A tryptophan lies on a helix of D,D-heptose 1,7-bisphosphate phosphatase from Alphaproteobacteria, at a site that also offers nonpolar side chains and charged loops. This enzyme is the target of a 73-residue minibinder. All structures here are modelled, and every binding outcome is a prediction drawn from them rather than a measurement.

Target sequence: MAREDGLAQWVNIASRPAAGTPALFLDRDGTIIENIAYLSDPEAVSLIPGALETIGTFRAAGFAVIIVTNQSGVARGLVSPEQYHAVDSAVLERLGSGAVDASYACPFHLEGRDPYAVDHPWRKPRGGMIRAAAEDLQLDLAGSIMVGDSLTDIVAAADAGVGHAIHVLTGHGARERAAVEQWIAEQRRDGFGPRVKCVASIAELEPGRIVS

Starting binder: SLDDLFEDFLDLLEREDDDDGDAGDRFSRRDRREIKRAYRKAKRRGDKAAMLFLLAEALEYYDDFYDYLDKVN

Structure prediction before any mutation:
């Protein structure tokens, strides 16, 4: 699979699941790690309680695990590419070897600096990173789950054709829960997008209760 | 309702504290008009997916913008 110039450095594929594997797609900030705006210090990475255990249960259930994260700090010059990679490495280290199959980051933001000042299809609520992961790793999107703390994550899942989405209250979640609940009401009436469930945190996710 | 949520977001944008006129103009009356126009166009079409997308984009933009201002000040 070919990448446009500059995109390869924003993708880290550590392992390749079998073709047709469903994925647990994870927002990073506020979902698996404590949210810090424009996080650039790998020593400040702190896992949200239950993140490691939940990832393990989904891997045991046969899911690939894929991180998909907007990183506008790169576009804004607040996080260097090297700092992004150091933080990404720290997250993967804290989760442990074999926990994450791949991470995808969108460094673009229209109000950033060149070469990142682009309205890019990878930036959530667009589903471009999710689609890229599915193409790269031949994932079953309809059987997949997107977990995040923002309406942005739910809409990105809808845009990419992910079958299930989970909203958490960690990070920005409490502030955005009402919007997500309104989205659920509108979408259920009109019959489009993922099945959405609301939980308090990533610690509450169980594969058998989402996709059974 | 989606309309209520979108109007609340637009109100937050209008209450934006602008200590520097130049910086505030990027998230200015012009930007708010464009977002509002796109939302109304989607609503006239009955395109709820587009309405939800615009709301999600607006919320992400709002959070990022305030994080940016806090970081650089």
């Amino acid at each position: 699979m070919a990448r446009e110039d500059g995109l390869a450095q924003w993708v880290n594929i550590a392992s390749r699941p079998a073709a047709g594997t469903p994925a647990l797609f994870l927002d990073r900030d506020g979902t698996i790690i404590e949210n810090i705006a424009y996080l650039s210090d790998p020593e400040a990475v702190s896992l949200i309680p239950g993140a490691l255990e939940t990832i393990g249960t989904f891997r045991a259930a046969g899911f690939a695990v894929i991180i998909v994260t907007n990183q506008s700090g790169v576009a804004r010059g607040l996080v260097s590419p090297e700092q992004y990679h150091a933080v990404d490495s720290a997250v993967l280290e804290r989760l442990g070897s074999g926990a994450v199959d791949a991470s995808y980051a969108c460094p673009f933001h229209l109000e950033g600096r060149d070469p990142y000042a682009v309205d890019h299809p990878w930036r959530k609520p667009r589903g471009g990173m999710i689609r890229a992961a599915a193409e790269d790793l031949q994932l079953d999107l309809a059987g997949s789950i997107m977990v995040g703390d923002s309406l942005t994550d739910i809409v990105a899942a809808a845009d990419a054709g992910v079958g299930h989405a989970i909203h958490v209250l960690t990070g920005h979640g409490a502030r955005e829960r009402a919007a997500v609940e309104q989205w659920i009401a509108e979408q259920r009436r009109d019959g489009f997008g993922p099945r959405v469930k609301c939980v308090a945190s990533i610690a509450e996710l169980e594969p058998g209760r989402i996709v059974s | 309702s989606l309309d209520d949520l979108f109007e609340d977001f637009l109100d937050l944008l209008e209450r934006e504290d602008d200590d520097d006129g130049d910086a505030g103009d990027r998230f200015s009356r012009r930007d708010r008009r464009e977002i509002k126009r796109a939302y109304r166009k989607a609503k006239r079409r009955g395109d709820k997916a587009a309405m939800l997308f615009l709301l999600a984009e607006a919320l992400e933009y709002y959070d990022d913008f305030y994080d940016y201002l806090d970081k650089v000040n």

The binder meets the target mainly through its fourth helix, where the replacements fall unless stated otherwise. Each variant is built on the incumbent, the best design so far, and compared with it. Replaced residues are always the binder's, and the partners they touch are the target's.

Problem: Leu59 only grazes target Leu151, Glu176 and Ala179, while Asp63 forms a salt bridge with Arg175 close to the like-charged Glu176. Could you tell me whether tryptophan in place of Leu59, with glutamate in place of Asp63, improves affinity?

Solution: No, predicted affinity is steady, and the incumbent stays. Trp59 rests against Glu176 and hydrogen-bonds to it, and Glu63 keeps the salt bridge. Together they bring no evident gain.

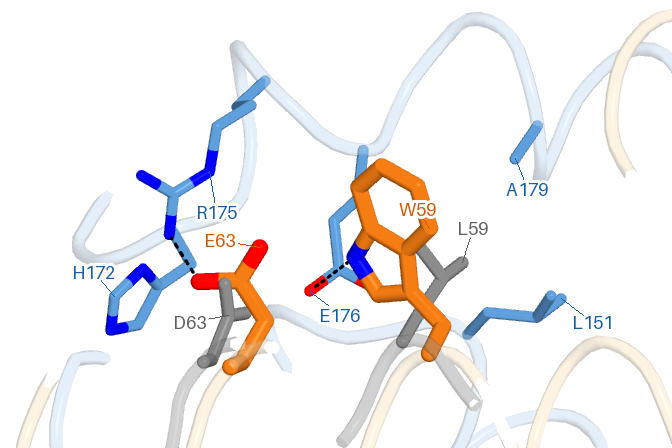
Tryptophan in place of Leu59 and glutamate in place of Asp63 near Leu151, Arg175 and Glu176, with old side chains gray, new ones orange and target residues blue. In every panel, a dashed line is a polar contact in that particular model; the text goes by what most predictions agree on, which may be fewer bonds.

Problem: Leu55 lies against target Leu151, which Leu59 also brushes. Does alanine in place of Leu55, with tryptophan in place of Leu59, strengthen the binder's hold?

Solution: No, predicted binding gets weaker, and the binder cannot be placed reliably. Since Trp59 was tolerated in the previous pair, suspicion falls on alanine covering Leu151 poorly, though that replacement is not isolated.

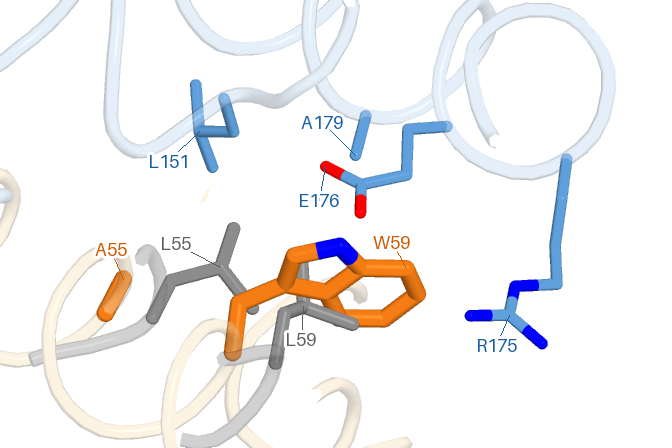
Alanine in place of Leu55 and tryptophan in place of Leu59, with target Leu151, Glu176 and Ala179.

Problem: Glu57 touches target Pro125 and sits near Asp119, another acid. Compare a variant carrying leucine in place of Glu57 with the incumbent: which binds more tightly?

Solution: The incumbent does, by prediction. The variant has no dependable docking position. Removing a repulsion sounds helpful, but the charged surroundings may suit a polar side chain better.

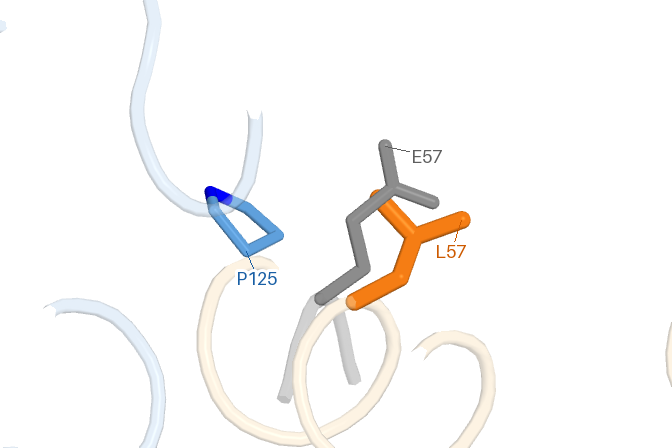
Leucine in place of Glu57, beside target Pro125.

Problem: Phe9, in the first helix, has no lasting target contact, while Glu57 touches Pro125. Might leucine in place of both be expected to bind more poorly?

Solution: Yes, poorer binding is expected, again with uncertain placement. Leu57 alone already does this, so the result says little about position 9.

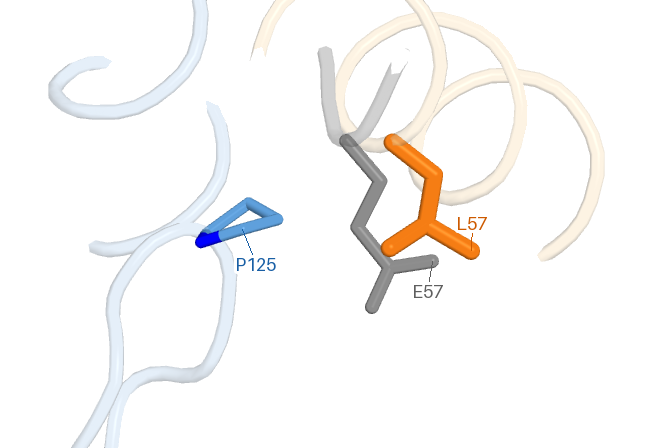
Leucine in place of Glu57, with target Pro125.

Problem: Tyr68 lies against target Tyr38, Arg76 and Leu78, and makes a backbone hydrogen bond with Tyr38. What verdict would you give aspartate in place of Tyr68?

Solution: Neutral; predicted binding is flat, and Tyr68 stays. Asp68 hydrogen-bonds to Tyr38, while the binder's Asp64 loses its bonds to that residue. The ring's packing appears dispensable in this design.

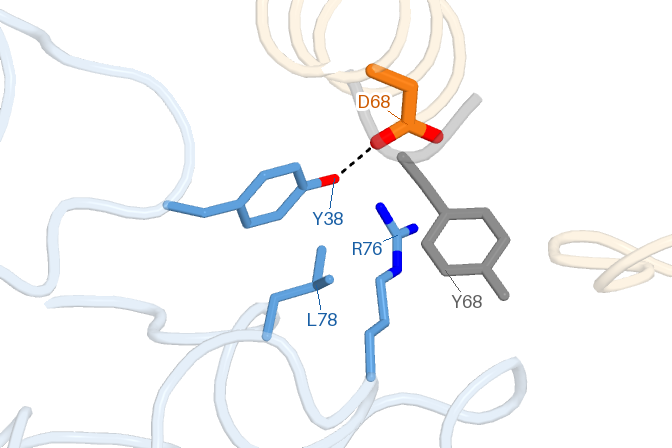
Aspartate in place of Tyr68, with target Tyr38, Arg76 and Leu78.

Problem: Leu52 nestles against target Trp183 and Phe192. Summarise the binding consequence of asparagine in place of Leu52.

Solution: Reduced predicted binding, with no trustworthy model of the complex. An amide probably gives up favorable bonds to water and gets little back from these aromatic rings.

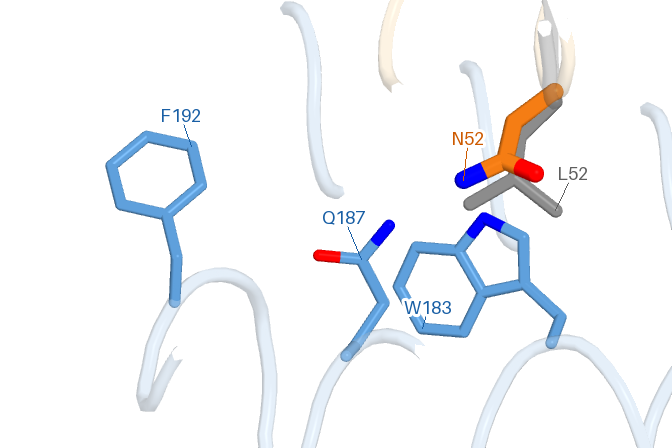
Asparagine in place of Leu52, near target Trp183 and Phe192.

Problem: Ala49 just reaches target Phe192. Asp64 hydrogen-bonds to Tyr38, Ser72 and His109 and forms a salt bridge with Arg76. Would you tell me whether phenylalanine in place of Ala49, with valine in place of Asp64, improves affinity?

Solution: No, predicted affinity drops, and the binder's position becomes uncertain. Valine's side chain cannot hydrogen-bond and phenylalanine may crowd the interface, so either could be responsible.

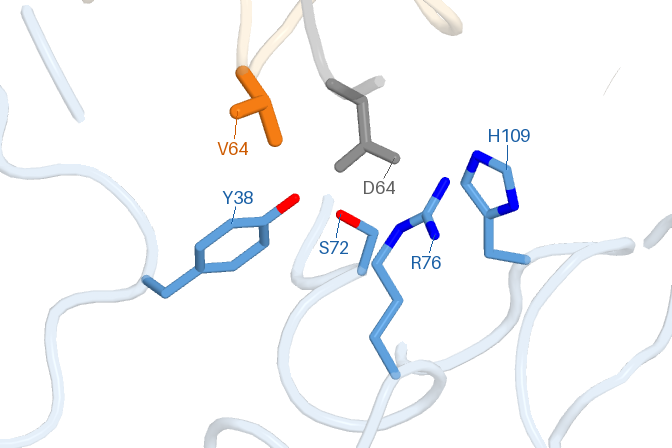
Valine in place of Asp64, laid onto the earlier design's pose, with target Tyr38, Ser72, Arg76 and His109.

Problem: Ala56 sits among target Pro125, Leu151 and Val155, with a backbone hydrogen bond to Thr152, and Ala49 skims Phe192. Does isoleucine in place of Ala49, with glutamine in place of Ala56, strengthen binding?

Solution: No, modelled binding weakens, and no convincing arrangement emerges. Glutamine may be too long and polar for that snug spot, but the added bulk at 49 could also matter.

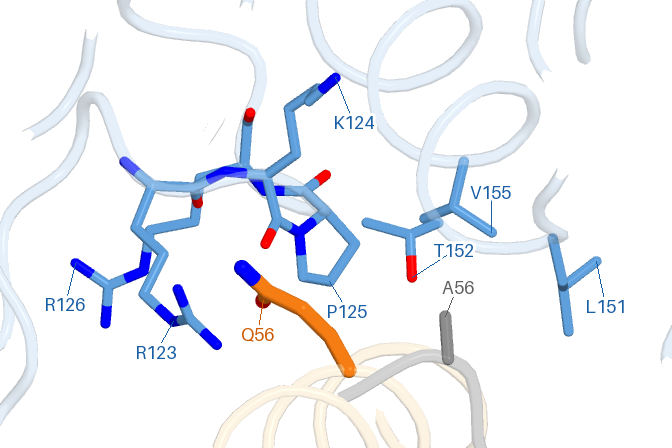
Glutamine in place of Ala56, laid onto the earlier design's pose, with target Pro125, Leu151, Thr152 and Val155.

Problem: Glu57 still lies against target Pro125, near Asp119. Which binds more tightly, the incumbent or a variant with tyrosine in place of Glu57?

Solution: The prediction favors the incumbent, and the variant cannot be docked with confidence. Rings often stack well on proline, yet tyrosine fares like leucine. This suggests that the position prefers a charged side chain to a largely nonpolar one.

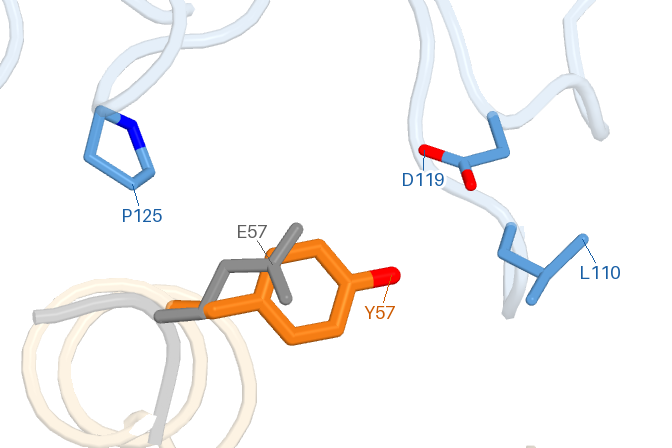
Tyrosine in place of Glu57, near target Leu110, Asp119 and Pro125.

Problem: Leu52 contacts target Trp183 and Phe192. Might a variant with phenylalanine in place of Leu52 be expected to bind more poorly?

Solution: No; it is predicted to bind far better and becomes the incumbent. Phe52 keeps both aromatic partners and also reaches Leu151, Gln182 and Glu186. The larger ring probably fills a hydrophobic hollow that leucine only partly occupies, which also fits asparagine's poor showing.

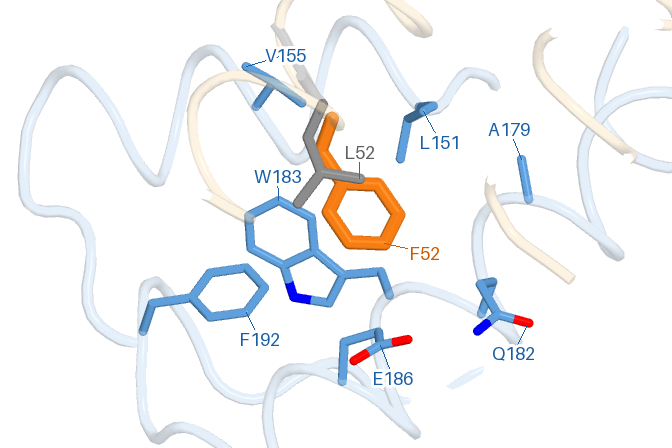
Phenylalanine in place of Leu52, with target Leu151, Gln182, Trp183, Glu186 and Phe192.

Problem: Leu5, in the first helix, touches target Ala178, Ala179 and Gln182. Asp63 now touches His172 and still pairs with Arg175 near Glu176. What is your verdict on methionine in place of Leu5, with asparagine in place of Asp63?

Solution: Neutral; computed binding is flat, and neither is kept. Met5 has the same partners as leucine. Asn63 exchanges the salt bridge and the nearby repulsion for a hydrogen bond to Glu176, perhaps an even trade.

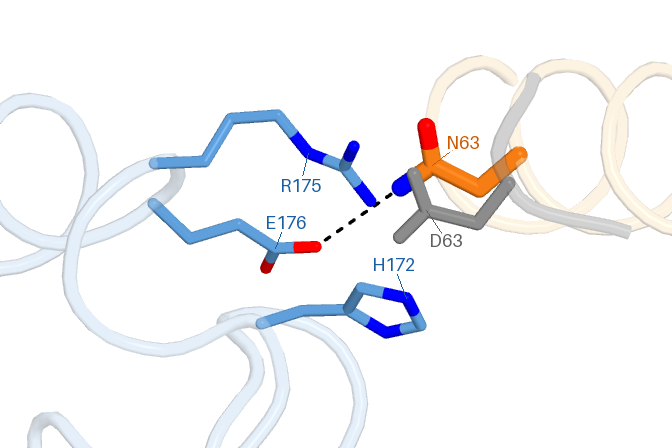
Asparagine in place of Asp63, with target His172, Arg175 and Glu176.

Problem: Phe27, in a loop, brushes target Glu111, and Tyr68 rests on Tyr38, Arg76 and Leu78. Summarise the consequence of serine in place of Phe27, with lysine in place of Tyr68.

Solution: Essentially unaltered predicted binding, so the incumbent stands. Ser27 is just as peripheral, and Lys68 gives up the ring's contacts and brings a positive charge near Arg76. With either charge tolerated, position 68 seems permissive so far.

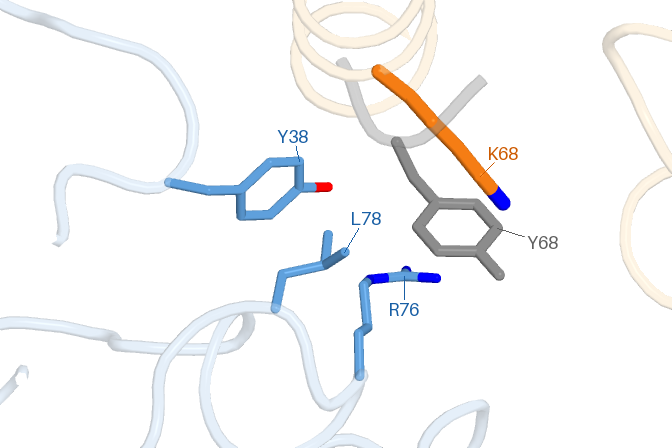
Lysine in place of Tyr68, with target Tyr38, Arg76 and Leu78.

Problem: Asp63 and Asp64 form salt bridges with target Arg175 and Arg76, but lie near Glu176 and Glu111, respectively. Asp64 also bonds to Tyr38, Ser72 and His109. Can you say whether asparagine in place of Asp63, with glutamine in place of Asp64, improves affinity?

Solution: Yes, predicted affinity improves greatly, and both join Phe52 in the new incumbent. Asn63 hydrogen-bonds to Arg175 and Glu176. Gln64 bonds to Ser72 and Arg76 and keeps the backbone bond with Tyr38, while the binder's Arg26 gains contacts with Arg76 and Leu78.

Amides both donate and accept hydrogen bonds without carrying charge, which plausibly suits this mix of acids and bases. The earlier neutral result with Asn63 hints that Gln64 matters, but the gain belongs to the pair.

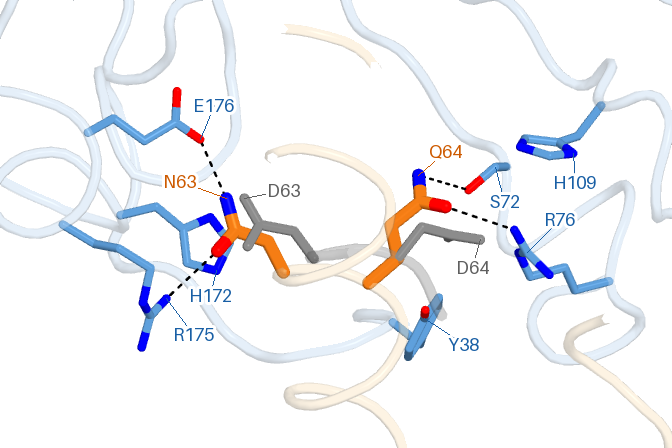
Asparagine in place of Asp63 and glutamine in place of Asp64, with target Tyr38, Ser72, Arg76, Arg175 and Glu176.

Problem: Phe53 lies against target Pro125, Arg126 and Val155, and Tyr68 against Tyr38 and Leu78. Does tyrosine in place of Phe53, with leucine in place of Tyr68, strengthen the hold?

Solution: No, predicted binding gets far weaker. Tyr53 keeps the same neighbors, Leu68 touches only Tyr38, and the binder's Arg26 loses its new contacts. Given the earlier tolerance at 68, a poorly accommodated hydroxyl at 53 is plausible, though Tyr68 may matter more in this incumbent.

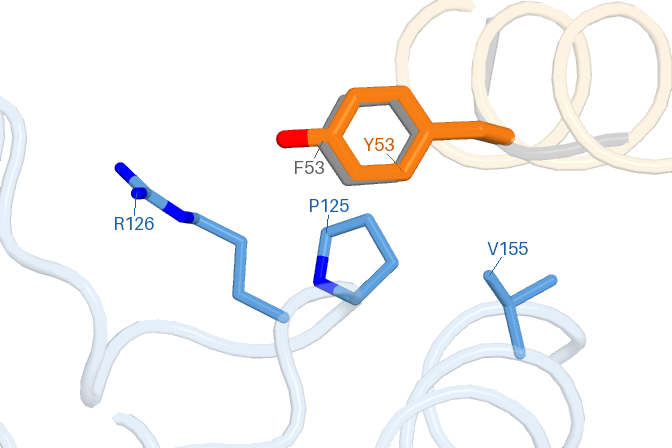
Tyrosine in place of Phe53, with target Pro125, Arg126 and Val155.

Problem: Asp67 touches target Ala37 and hydrogen-bonds to His172. Set glutamate in place of Asp67 against the incumbent: which binds more tightly?

Solution: The incumbent is predicted to. Glu67 keeps both partners and adds a hydrogen bond to Asn35, so its own contacts do not explain the drop. Elsewhere, the binder's Arg26 lets go of Arg76 and Leu78, and its Asp31 approaches target Glu111, suggesting a small unfavorable shift.

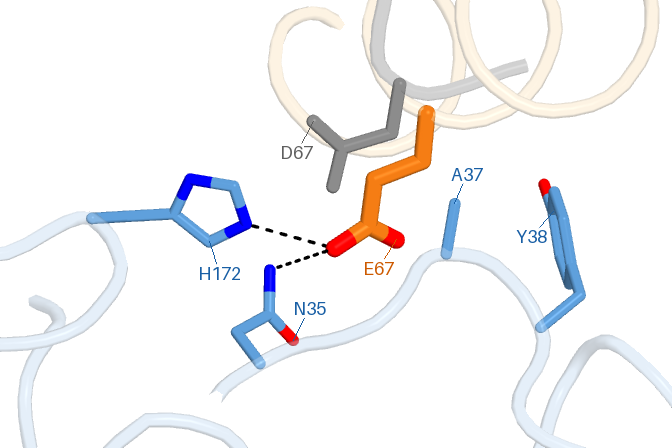
Glutamate in place of Asp67, with target Asn35, Ala37 and His172.

Problem: Gln64 hydrogen-bonds to target Ser72 and Arg76, with a backbone bond to Tyr38. Might asparagine in place of Gln64 be expected to bind more poorly?

Solution: Yes, poorer binding is expected. Asn64 only skims those residues, and the binder's Arg26 again loses its contacts. Without glutamine's reach or aspartate's attraction to Arg76, the shorter amide probably cannot engage this polar cluster.

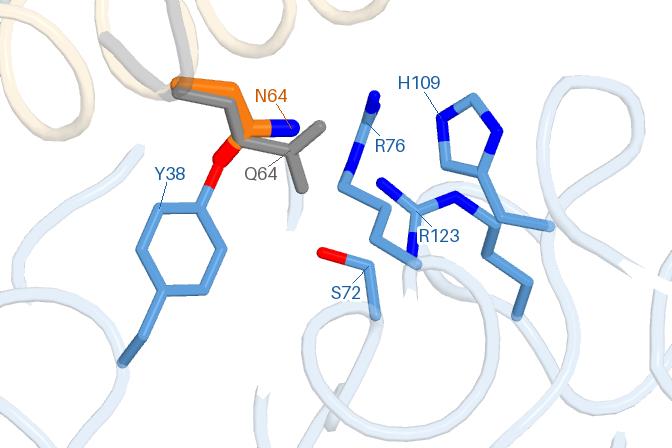
Asparagine in place of Gln64, with target Tyr38, Ser72, Arg76 and His109.

The best design overall carries Phe52, Asn63 and Gln64. It is predicted to bind far better than the starting binder, with a confidently modelled interface.

Final binder: SLDDLFEDFLDLLEREDDDDGDAGDRFSRRDRREIKRAYRKAKRRGDKAAMFFLLAEALEYYNQFYDYLDKVN

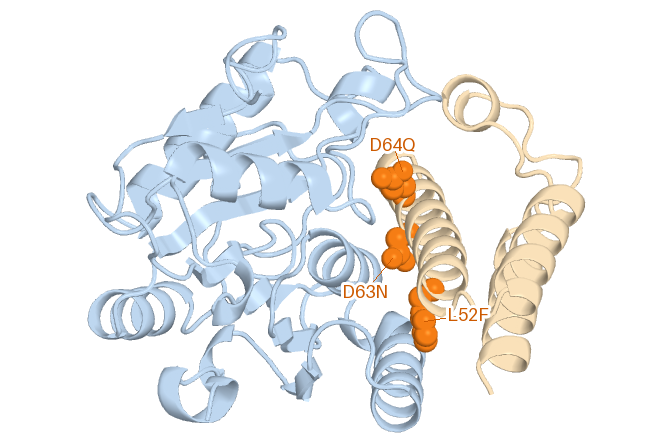
The whole final complex, with the target pale blue, the binder pale orange and side chains that differ from the start as orange spheres.

The predictions favor a binder with a hydrophobic anchor beside a polar stretch. Position 52 does best with phenylalanine against target Trp183 and Phe192. Phe53, Leu55 and a small Ala56 cover the neighboring patch of Pro125, Leu151 and Val155, and are best retained, although each was replaced only as part of a pair. Position 57 prefers glutamate, which in the final model joins the binder's Glu60 in pairing with target Arg123.

Farther along, the models favor asparagine at 63 for target Arg175 and Glu176, together with glutamine at 64 for Ser72 and Arg76, and aspartate at 67 beside His172. They discourage a small polar residue at 52, leucine or tyrosine at 57, a shorter amide at 64 and a longer acid at 67. An extra hydrogen bond is not enough to expect tighter binding if contacts elsewhere are lost.